Minibinder variants against a bacterial Smr domain-containing protein

The target was a bacterial Smr domain-containing protein, with the sequence: MDLVVVNLEDGRPTRDMAIRRMIFELNRARAGQAKVVKLIHGYGSSGVGGVLRIAVRKELERMKKRGLIKLYVPGENFEIFSPDTIKMLDNCNALRSDRDLGRFNNGITLVLL

The starting design was a helical minibinder of 63 residues: SAEEPTPEDKEKLVERGKEFLAKLKAGEHAELFTPETIALVEEFLGPNNPELAEQVKAAIAAN

Backbone model:
């Protein structure tokens, strides 16, 4: 599959548990030759969504600087006028019909492997 | 349909498109001067914002 979806909110994990799972799932998706991973982490004041969002994006930035991922796109920037989104769409055609494209969804982040 | 963007989302998209157009005219994002980008702009802007779509496509084609 060119696109893998991972829901990091399942089981209401701690921040550290969610990051460990994210790293595992990114490695598994890469080994499975996926192009993009959609991470669902939530946002806002209820539950753990805001904490996960911040932690996930911090770790993804570190991974990008180390060359472990090519780039990531916050869901609120997942629209056709973001250069990183255009690059992501060029690498994963399934995203062209994705329901979150152009919806400014703060609760997701797209990762290009 | 149930998947239609909200009015707020449509307004945000137009604002992002205008910023994008300005950056293209300033020579930014040269890696996006591709037929694929033109096709995306027509698909996502053309139906509801044809004038902006044509401006963006023209800016891409001119580079």
């Amino acid at each position: 599959m060119d696109l893998v979806v991972v829901n990091l909110e399942d089981g209401r994990p701690t921040r550290d548990m969610a990051i460990r799972r994210m790293i595992f799932e990114l490695n598994r998706a890469r080994a499975g030759q996926a192009k993009v991973v959609k991470l669902i982490h939530g946002y806002g004041s209820s539950g753990v969504g805001g904490v996960l969002r911040i932690a996930v994006r911090k770790e993804l930035e570190r991974m990008k600087k180390r060359g472990l991922i090519k780039l990531y796109v916050p869901g609120e920037n997942f629209e056709i006028f973001s250069p990183d989104t255009i690059k992501m769409l060029d690498n994963c055609n399934a995203l062209r019909s994705d329901r979150d494209l152009g919806r400014f969804n703060n609760g997701i982040t797209l990762v290009l492997l | 349909s149930a998947e239609e963007p909200t009015p707020e989302d449509k307004e945000k998209l137009v604002e992002r498109g205008k910023e994008f157009l300005a950056k293209l005219k300033a020579g930014e994002h040269a890696e996006l001067f591709t037929p694929e980008t033109i096709a995306l702009v027509e698909e996502f802007l053309g139906p509801n914002n044809p004038e902006l779509a044509e401006q963006v496509k023209a800016a891409i084609a001119a580079n």

The site lay mostly on two target loops, one carrying Glu76, Asn77, Glu79, Ile80 and Phe81, the other Leu101, Gly102, Arg103 and Phe104. The target's helices added Pro83, Ile86, Lys87 and Arg96. All structures and binding effects described here were predicted by computation, and none was measured. Each variant was made by mutating the best design so far and was compared with it.

Under Gly17Met/Phe20Ile, predicted binding to the target was far worse. Both positions lay in the binder's first helix, where Phe20 had rested against target Phe81 and Gly17 had just grazed it. The variant could not be placed reliably on the target. A long side chain in place of glycine may have crowded Phe81, and the branched isoleucine may have fitted poorly.

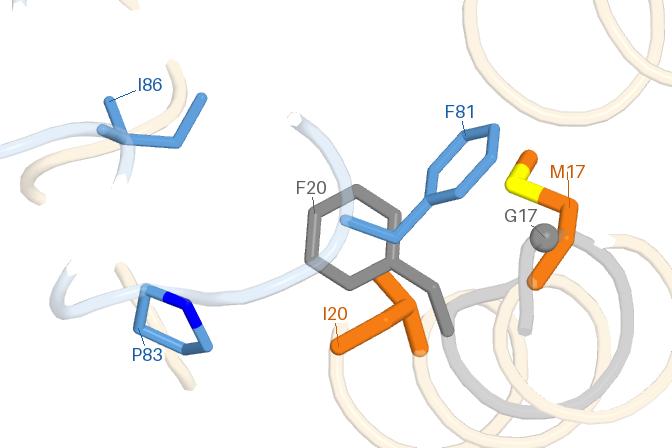
Gly17Met/Phe20Ile beside target Phe81, Pro83 and Ile86, with old side chains in gray, new ones in orange and target residues in blue. The close-ups each come from a single predicted structure, whose polar contacts are dashed; the text follows the consensus of the predictions, so the two can differ.

Following Asp9Phe/Arg16Phe, the modelled complex was far less stable. In the first helix, Asp9 had lain against target Arg103 and Phe104. Arg16 had formed a salt bridge with target Glu79, hydrogen-bonded to the Glu76 backbone and leaned on Phe81. No dependable binding geometry emerged, but a phenylalanine side chain could have supplied neither polar interaction.

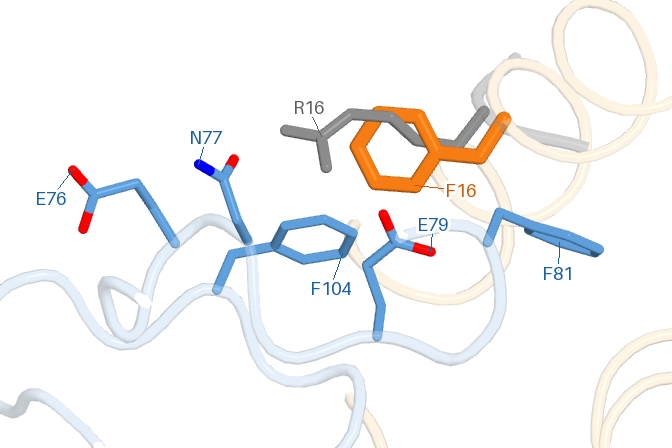
Arg16Phe, overlaid on the earlier design's pose, near target Glu76, Glu79 and Phe81.

With Leu13His/Arg16Glu, the binder was expected to bind far less tightly. Leu13, also in the first helix, had given target Phe81 a nonpolar neighbour. The new contacts were uncertain, though histidine made that surface more polar, and glutamate was likely repelled by target Glu79.

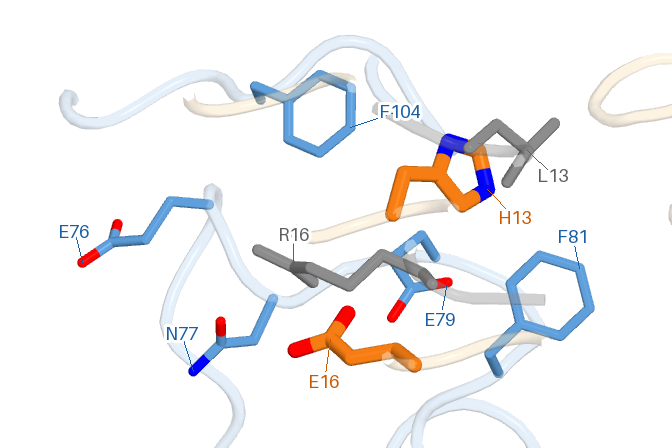
Leu13His/Arg16Glu with target Glu79, Phe81 and Phe104.

Asp9Lys/His29Leu probably left the binder holding the target about as tightly, by prediction. Lys9 hydrogen-bonded to the backbone of target Arg103 and still touched Phe104, while Leu29, in the loop after the first helix, met target Pro83 as histidine had. Both positions seemed to tolerate these substitutes, but the mutations were not kept.

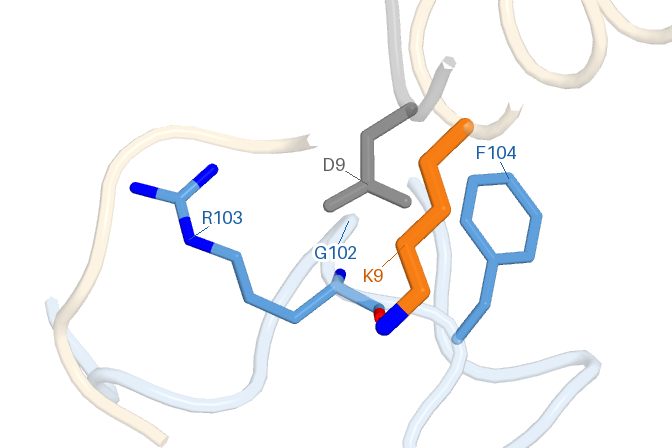
Asp9Lys with target Gly102, Arg103 and Phe104.

With Leu13Glu/Gly17Lys, the computed complex seemed more loosely bound. Its geometry was unresolved. Both mutations put charges where uncharged residues had bordered target Phe81, which presumably suited the aromatic ring poorly.

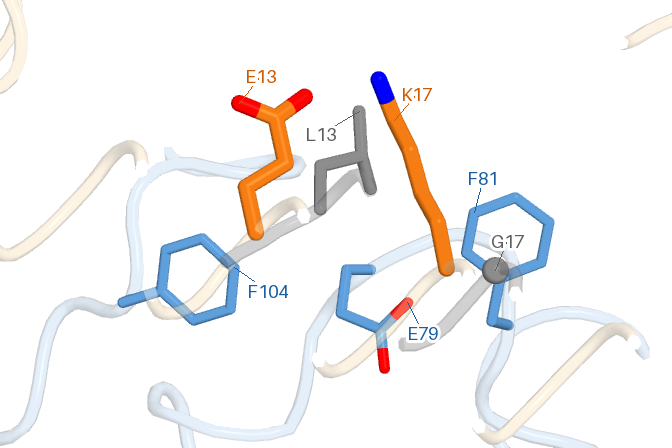
Leu13Glu/Gly17Lys, overlaid on the earlier design's pose, near target Glu79, Phe81 and Phe104.

Under Arg16Trp/Gly17Leu, binding was predicted to be far worse, and no trustworthy arrangement was found. Tryptophan lacked the charge that had paired with target Glu79, and leucine added bulk beside target Phe81. Either could have caused the loss.

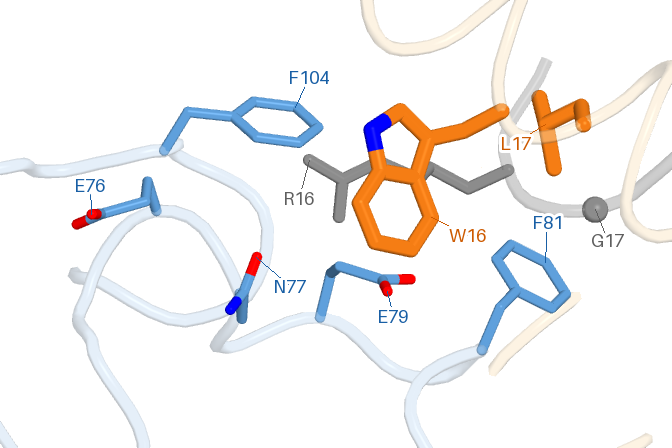
Arg16Trp/Gly17Leu with target Glu76, Glu79 and Phe81.

Following Gly17Met/Glu31Val, the complex was computed to be much less stable, with the binder's position left in doubt. Glu31, in the binder's loop, had only brushed target Pro83, so crowding of target Phe81 by methionine seemed the likelier cause.

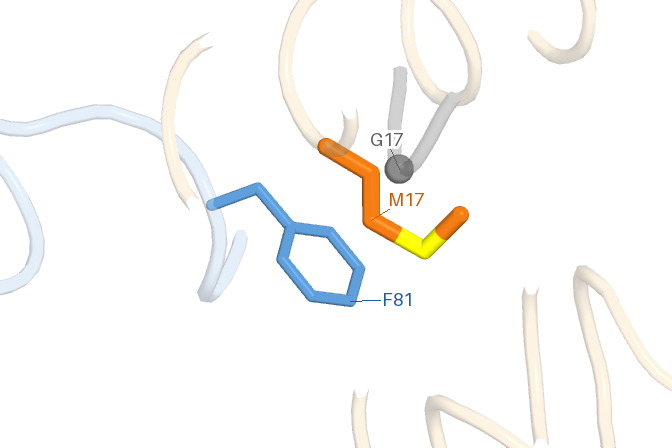
Gly17Met beside target Phe81.

With Gly17Ile/His29Phe, the binder was expected to bind much more weakly. His29 had sat against target Pro83, but no contacts could be assigned with confidence after the change. The result again suggested little room at binder position 17, although the two mutations were not separated.

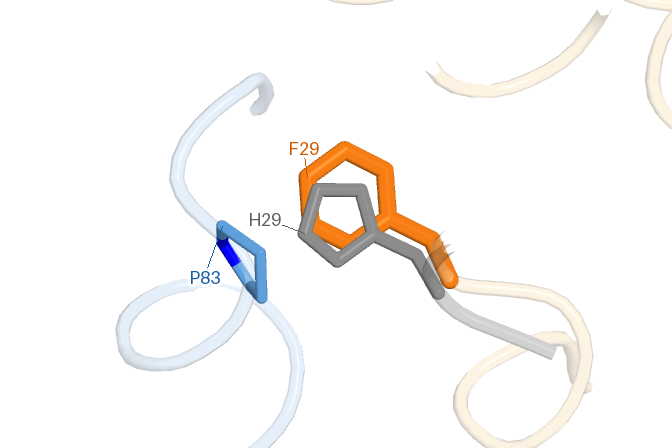
His29Phe, overlaid on the earlier design's pose, beside target Pro83.

Pro5Met/Phe44Ile probably left the binder bound far more tightly, according to the prediction. In the N-terminal loop, Pro5 had rested on target Arg103, whereas Met5 only skimmed Gly102 and Arg103. In the second helix, Ile44 kept phenylalanine's contact with target Ile80 but lost Leu101. Elsewhere, binder Leu40 reached target Ile80, and binder Val56 reached target Phe81. The helices may have settled better on this hydrophobic pair, since the contacts at the mutated positions did not explain the gain. This variant became the best design so far.

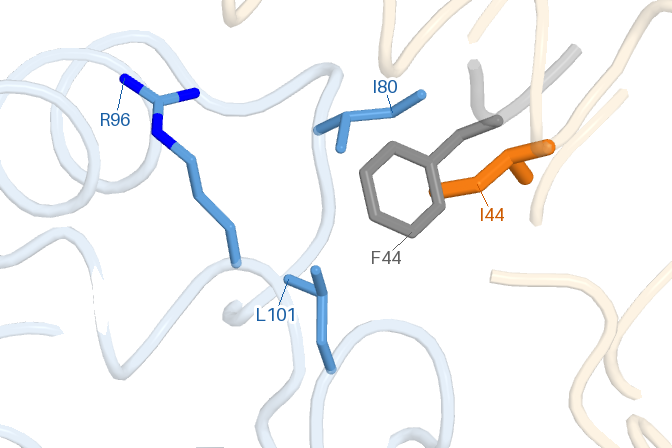
Phe44Ile with target Ile80, Arg96 and Leu101.

With Met5Leu/Phe20Met, the modelled complex seemed far more loosely bound. Met5 had made only glancing contact, while Phe20 had covered target Phe81, Pro83 and Ile86. With no reliable structure for the variant, the loss could not be traced to either mutation.

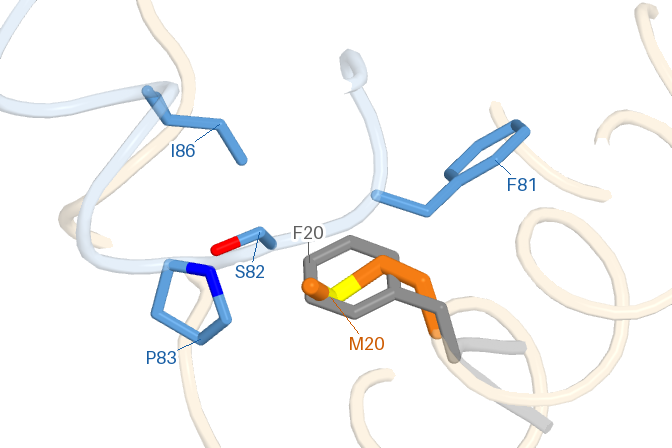
Phe20Met, overlaid on the earlier design's pose, near target Phe81, Pro83 and Ile86.

Under Glu4Asp/Ile44Phe, predicted binding was better. In the N-terminal loop, Glu4 had made a backbone hydrogen bond to target Arg103, which Asp4 hardly touched. The restored Phe44 spanned target Ile80 and Leu101 again, and the ring's longer reach plausibly helped. That also hinted that the earlier gain had owed more to Pro5Met than to Phe44Ile. Glu4Asp and Ile44Phe were carried forward.

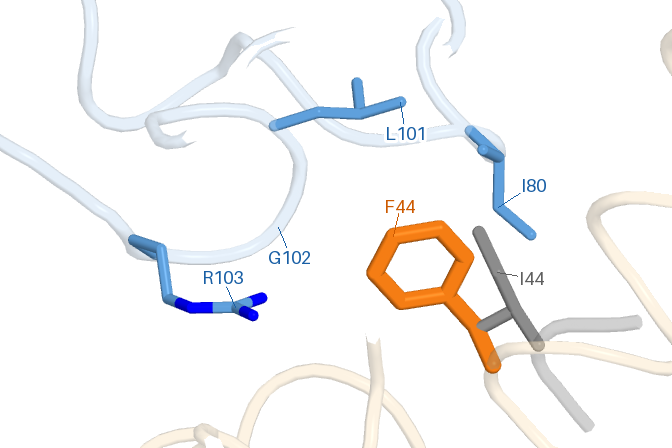
Ile44Phe with target Ile80, Leu101, Gly102 and Arg103.

Following Leu32Val/Thr34Tyr, the predicted complex was far less stable and had no well-defined geometry. In the binder's loop, Leu32 had lain across target Pro83, Ile86 and Lys87, and Thr34 had just reached target Asp90 and Arg96. Valine may have been too short for that helical surface, or tyrosine too large for its edge.

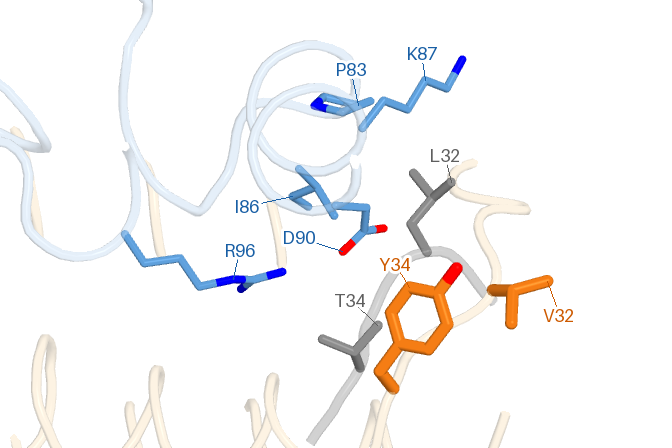
Leu32Val/Thr34Tyr, overlaid on the earlier design's pose, near target Pro83, Ile86, Lys87, Asp90 and Arg96.

With Arg16His/Thr34Asn, the binder was expected to bind far less tightly. His16 hydrogen-bonded to target Glu79 and still touched Phe81 and Phe104, but lost arginine's salt bridge and its hydrogen bonds to Glu76 and Asn77. Asn34 gained a hydrogen bond to target Asp90, while binder Thr37 and Leu40 lost target Arg96. The shorter, largely neutral histidine apparently could not stand in for arginine.

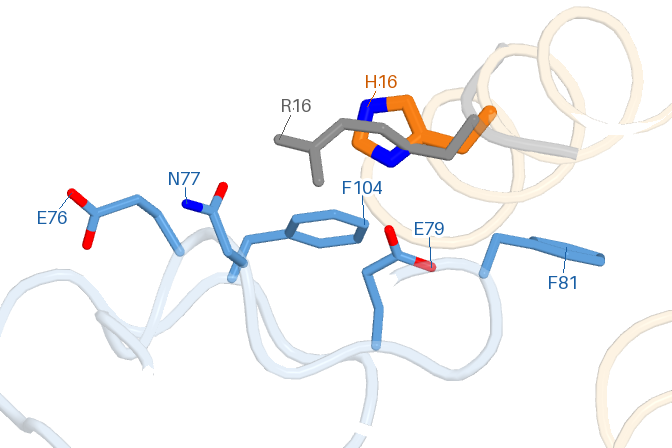
Arg16His with target Glu76, Asn77, Glu79, Phe81 and Phe104.

By prediction, Phe20Met/Thr37Val probably left the binder holding the target far more tightly. Met20 stayed on target Phe81 and exchanged Ile86 for Pro83. In the second helix, Val37 kept threonine's contact with target Ile86 but gave up its hydrogen bond to Arg96, and binder Phe33 gained contact with target Phe81. A fully nonpolar side chain may have suited Ile86 better. Since Phe20Met had also appeared in a much poorer variant, its effect may have depended on its partner, or the partners may have driven both results. Both mutations were kept.

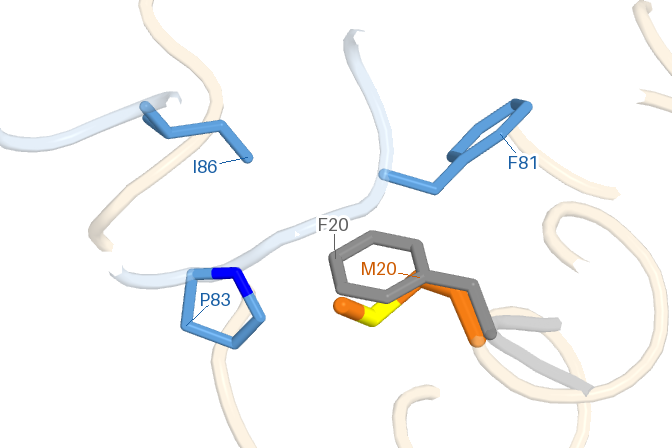
Phe20Met with target Phe81, Pro83 and Ile86.

With Asp9Tyr/Phe44Glu, the computed complex seemed much more loosely bound. Tyr9 replaced aspartate's salt bridge to target Arg103 with a hydrogen bond to its backbone. Glu44 lost target Leu101 and set a charge against Ile80. Because lysine had been tolerated at position 9, the carboxylate on the hydrophobic patch was the stronger suspect.

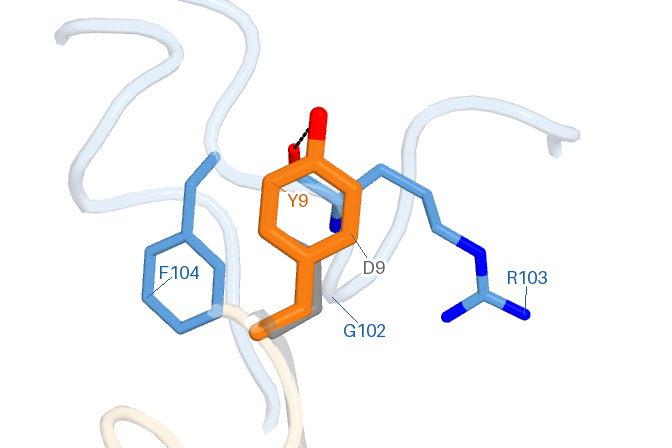
Asp9Tyr with target Gly102, Arg103 and Phe104.

Under Phe33Tyr/Glu36Gln, predicted binding was essentially unaffected. In the binder's loop, Tyr33 kept the ring contacts with target Phe81 and Ile86 and added a hydrogen bond to the Ile80 backbone. Gln36, in the second helix, drew away from target Arg96. The new bond may only have repaid the cost of taking a hydroxyl out of water. Neither mutation was kept.

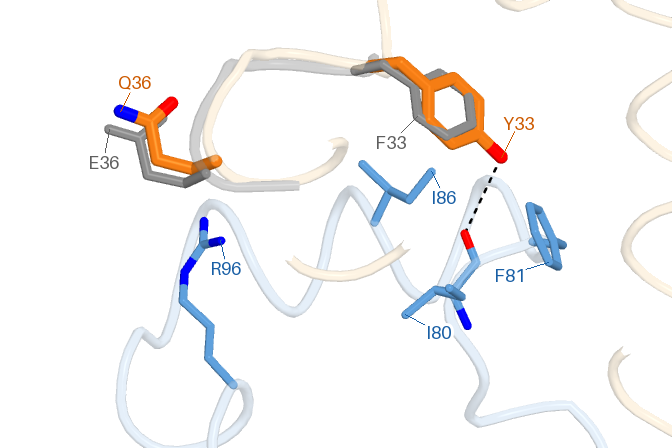
Phe33Tyr/Glu36Gln with target Ile80, Phe81, Ile86 and Arg96.

Following Glu31Asp/Glu36Leu, the modelled complex was about equally stable. Position 31 had no lasting target contact with either side chain, and Leu36 lay against target Arg96 as glutamate had, suggesting that charge mattered little there. The best design so far was unchanged.

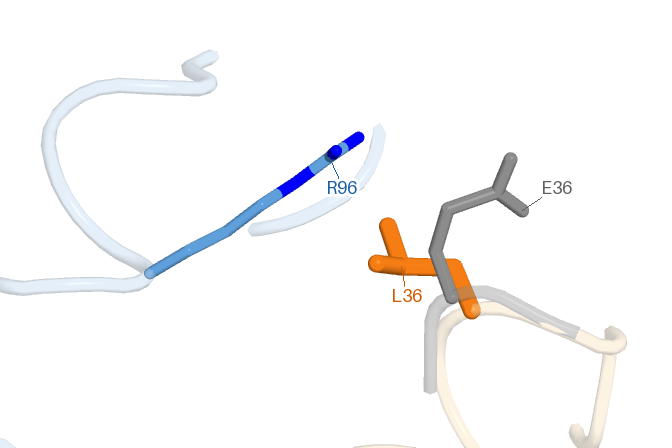
Glu36Leu beside target Arg96.

With Met20Val/His29Phe, the binder was expected to bind less tightly. Phe29 preserved the contact with target Pro83, but Val20 lost that residue and touched only Phe81. Binder Leu32 also lost target Ile86, and binder Val41 lost target Ile80. The short, branched valine at position 20 may have loosened the surrounding packing.

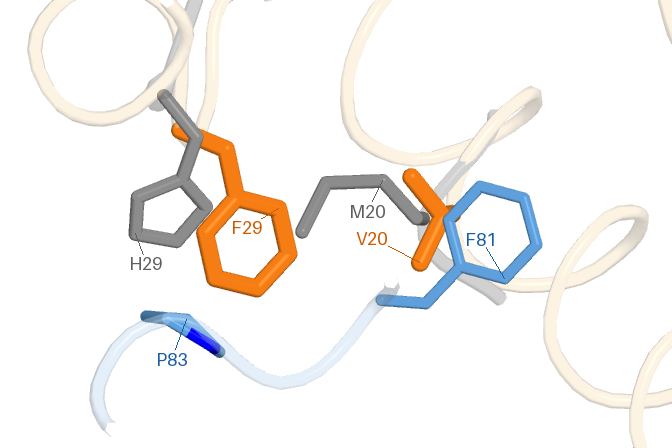
Met20Val/His29Phe with target Phe81 and Pro83.

Leu13His/Arg16Lys probably left the binder less tightly bound in the prediction. His13 left target Phe81 for Gly102 and Phe104, hydrogen-bonding to the Gly102 backbone, and binder Val56 lost Phe81 too. Lys16 still lay against target Glu79 and Phe81 but made neither the salt bridge nor arginine's hydrogen bonds, suggesting that positive charge alone was not enough.

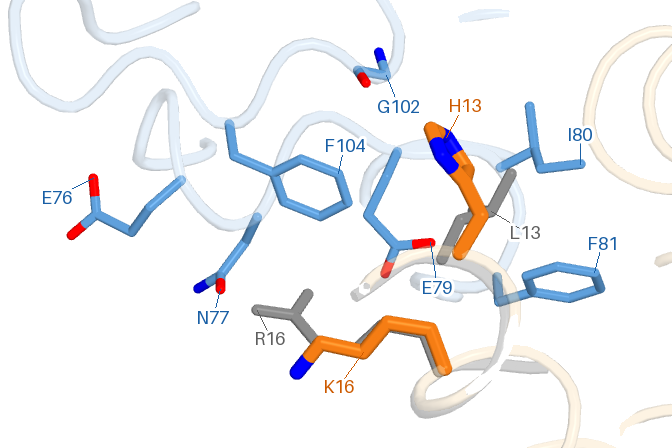
Leu13His/Arg16Lys with target Glu79, Phe81, Gly102 and Phe104.

The best design overall carried Glu4Asp/Pro5Met/Phe20Met/Thr37Val and was predicted to bind far better than the start, with a confidently modelled interface. Its sequence was: SAEDMTPEDKEKLVERGKEMLAKLKAGEHAELFTPEVIALVEEFLGPNNPELAEQVKAAIAAN

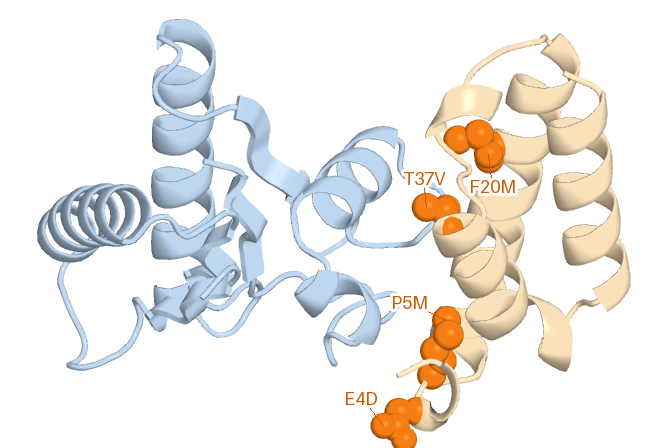
The whole final complex, with the target in pale blue, the binder in pale orange and side chains that differ from the start as orange spheres.

Overall, the predictions favored a nonpolar surround for target Phe81, supplied by binder Leu13, Met20, Phe33, Val41, Leu45 and Val56. Beside it, binder Phe44 bridged target Ile80 and Leu101, and binder Leu32 and Val37 covered target Ile86. The favored polar anchor was binder Arg16, whose guanidinium group could engage target Glu76, Asn77 and Glu79 together. Binder Asp9 and Lys12 met the loop carrying target Arg103 and Phe104. Methionine at binder position 5 accompanied a large gain that its contacts did not explain, while positions 29, 31 and 36 appeared more permissive.

Because mutations came in pairs, the preferences at single positions remained inferences. On the binder, the predictions disfavored every tested replacement of Arg16 or Gly17, polar or charged residues at 13, branched isoleucine or valine at 20, an acid at 44, and a shorter side chain at 32 combined with a bulky one at 34.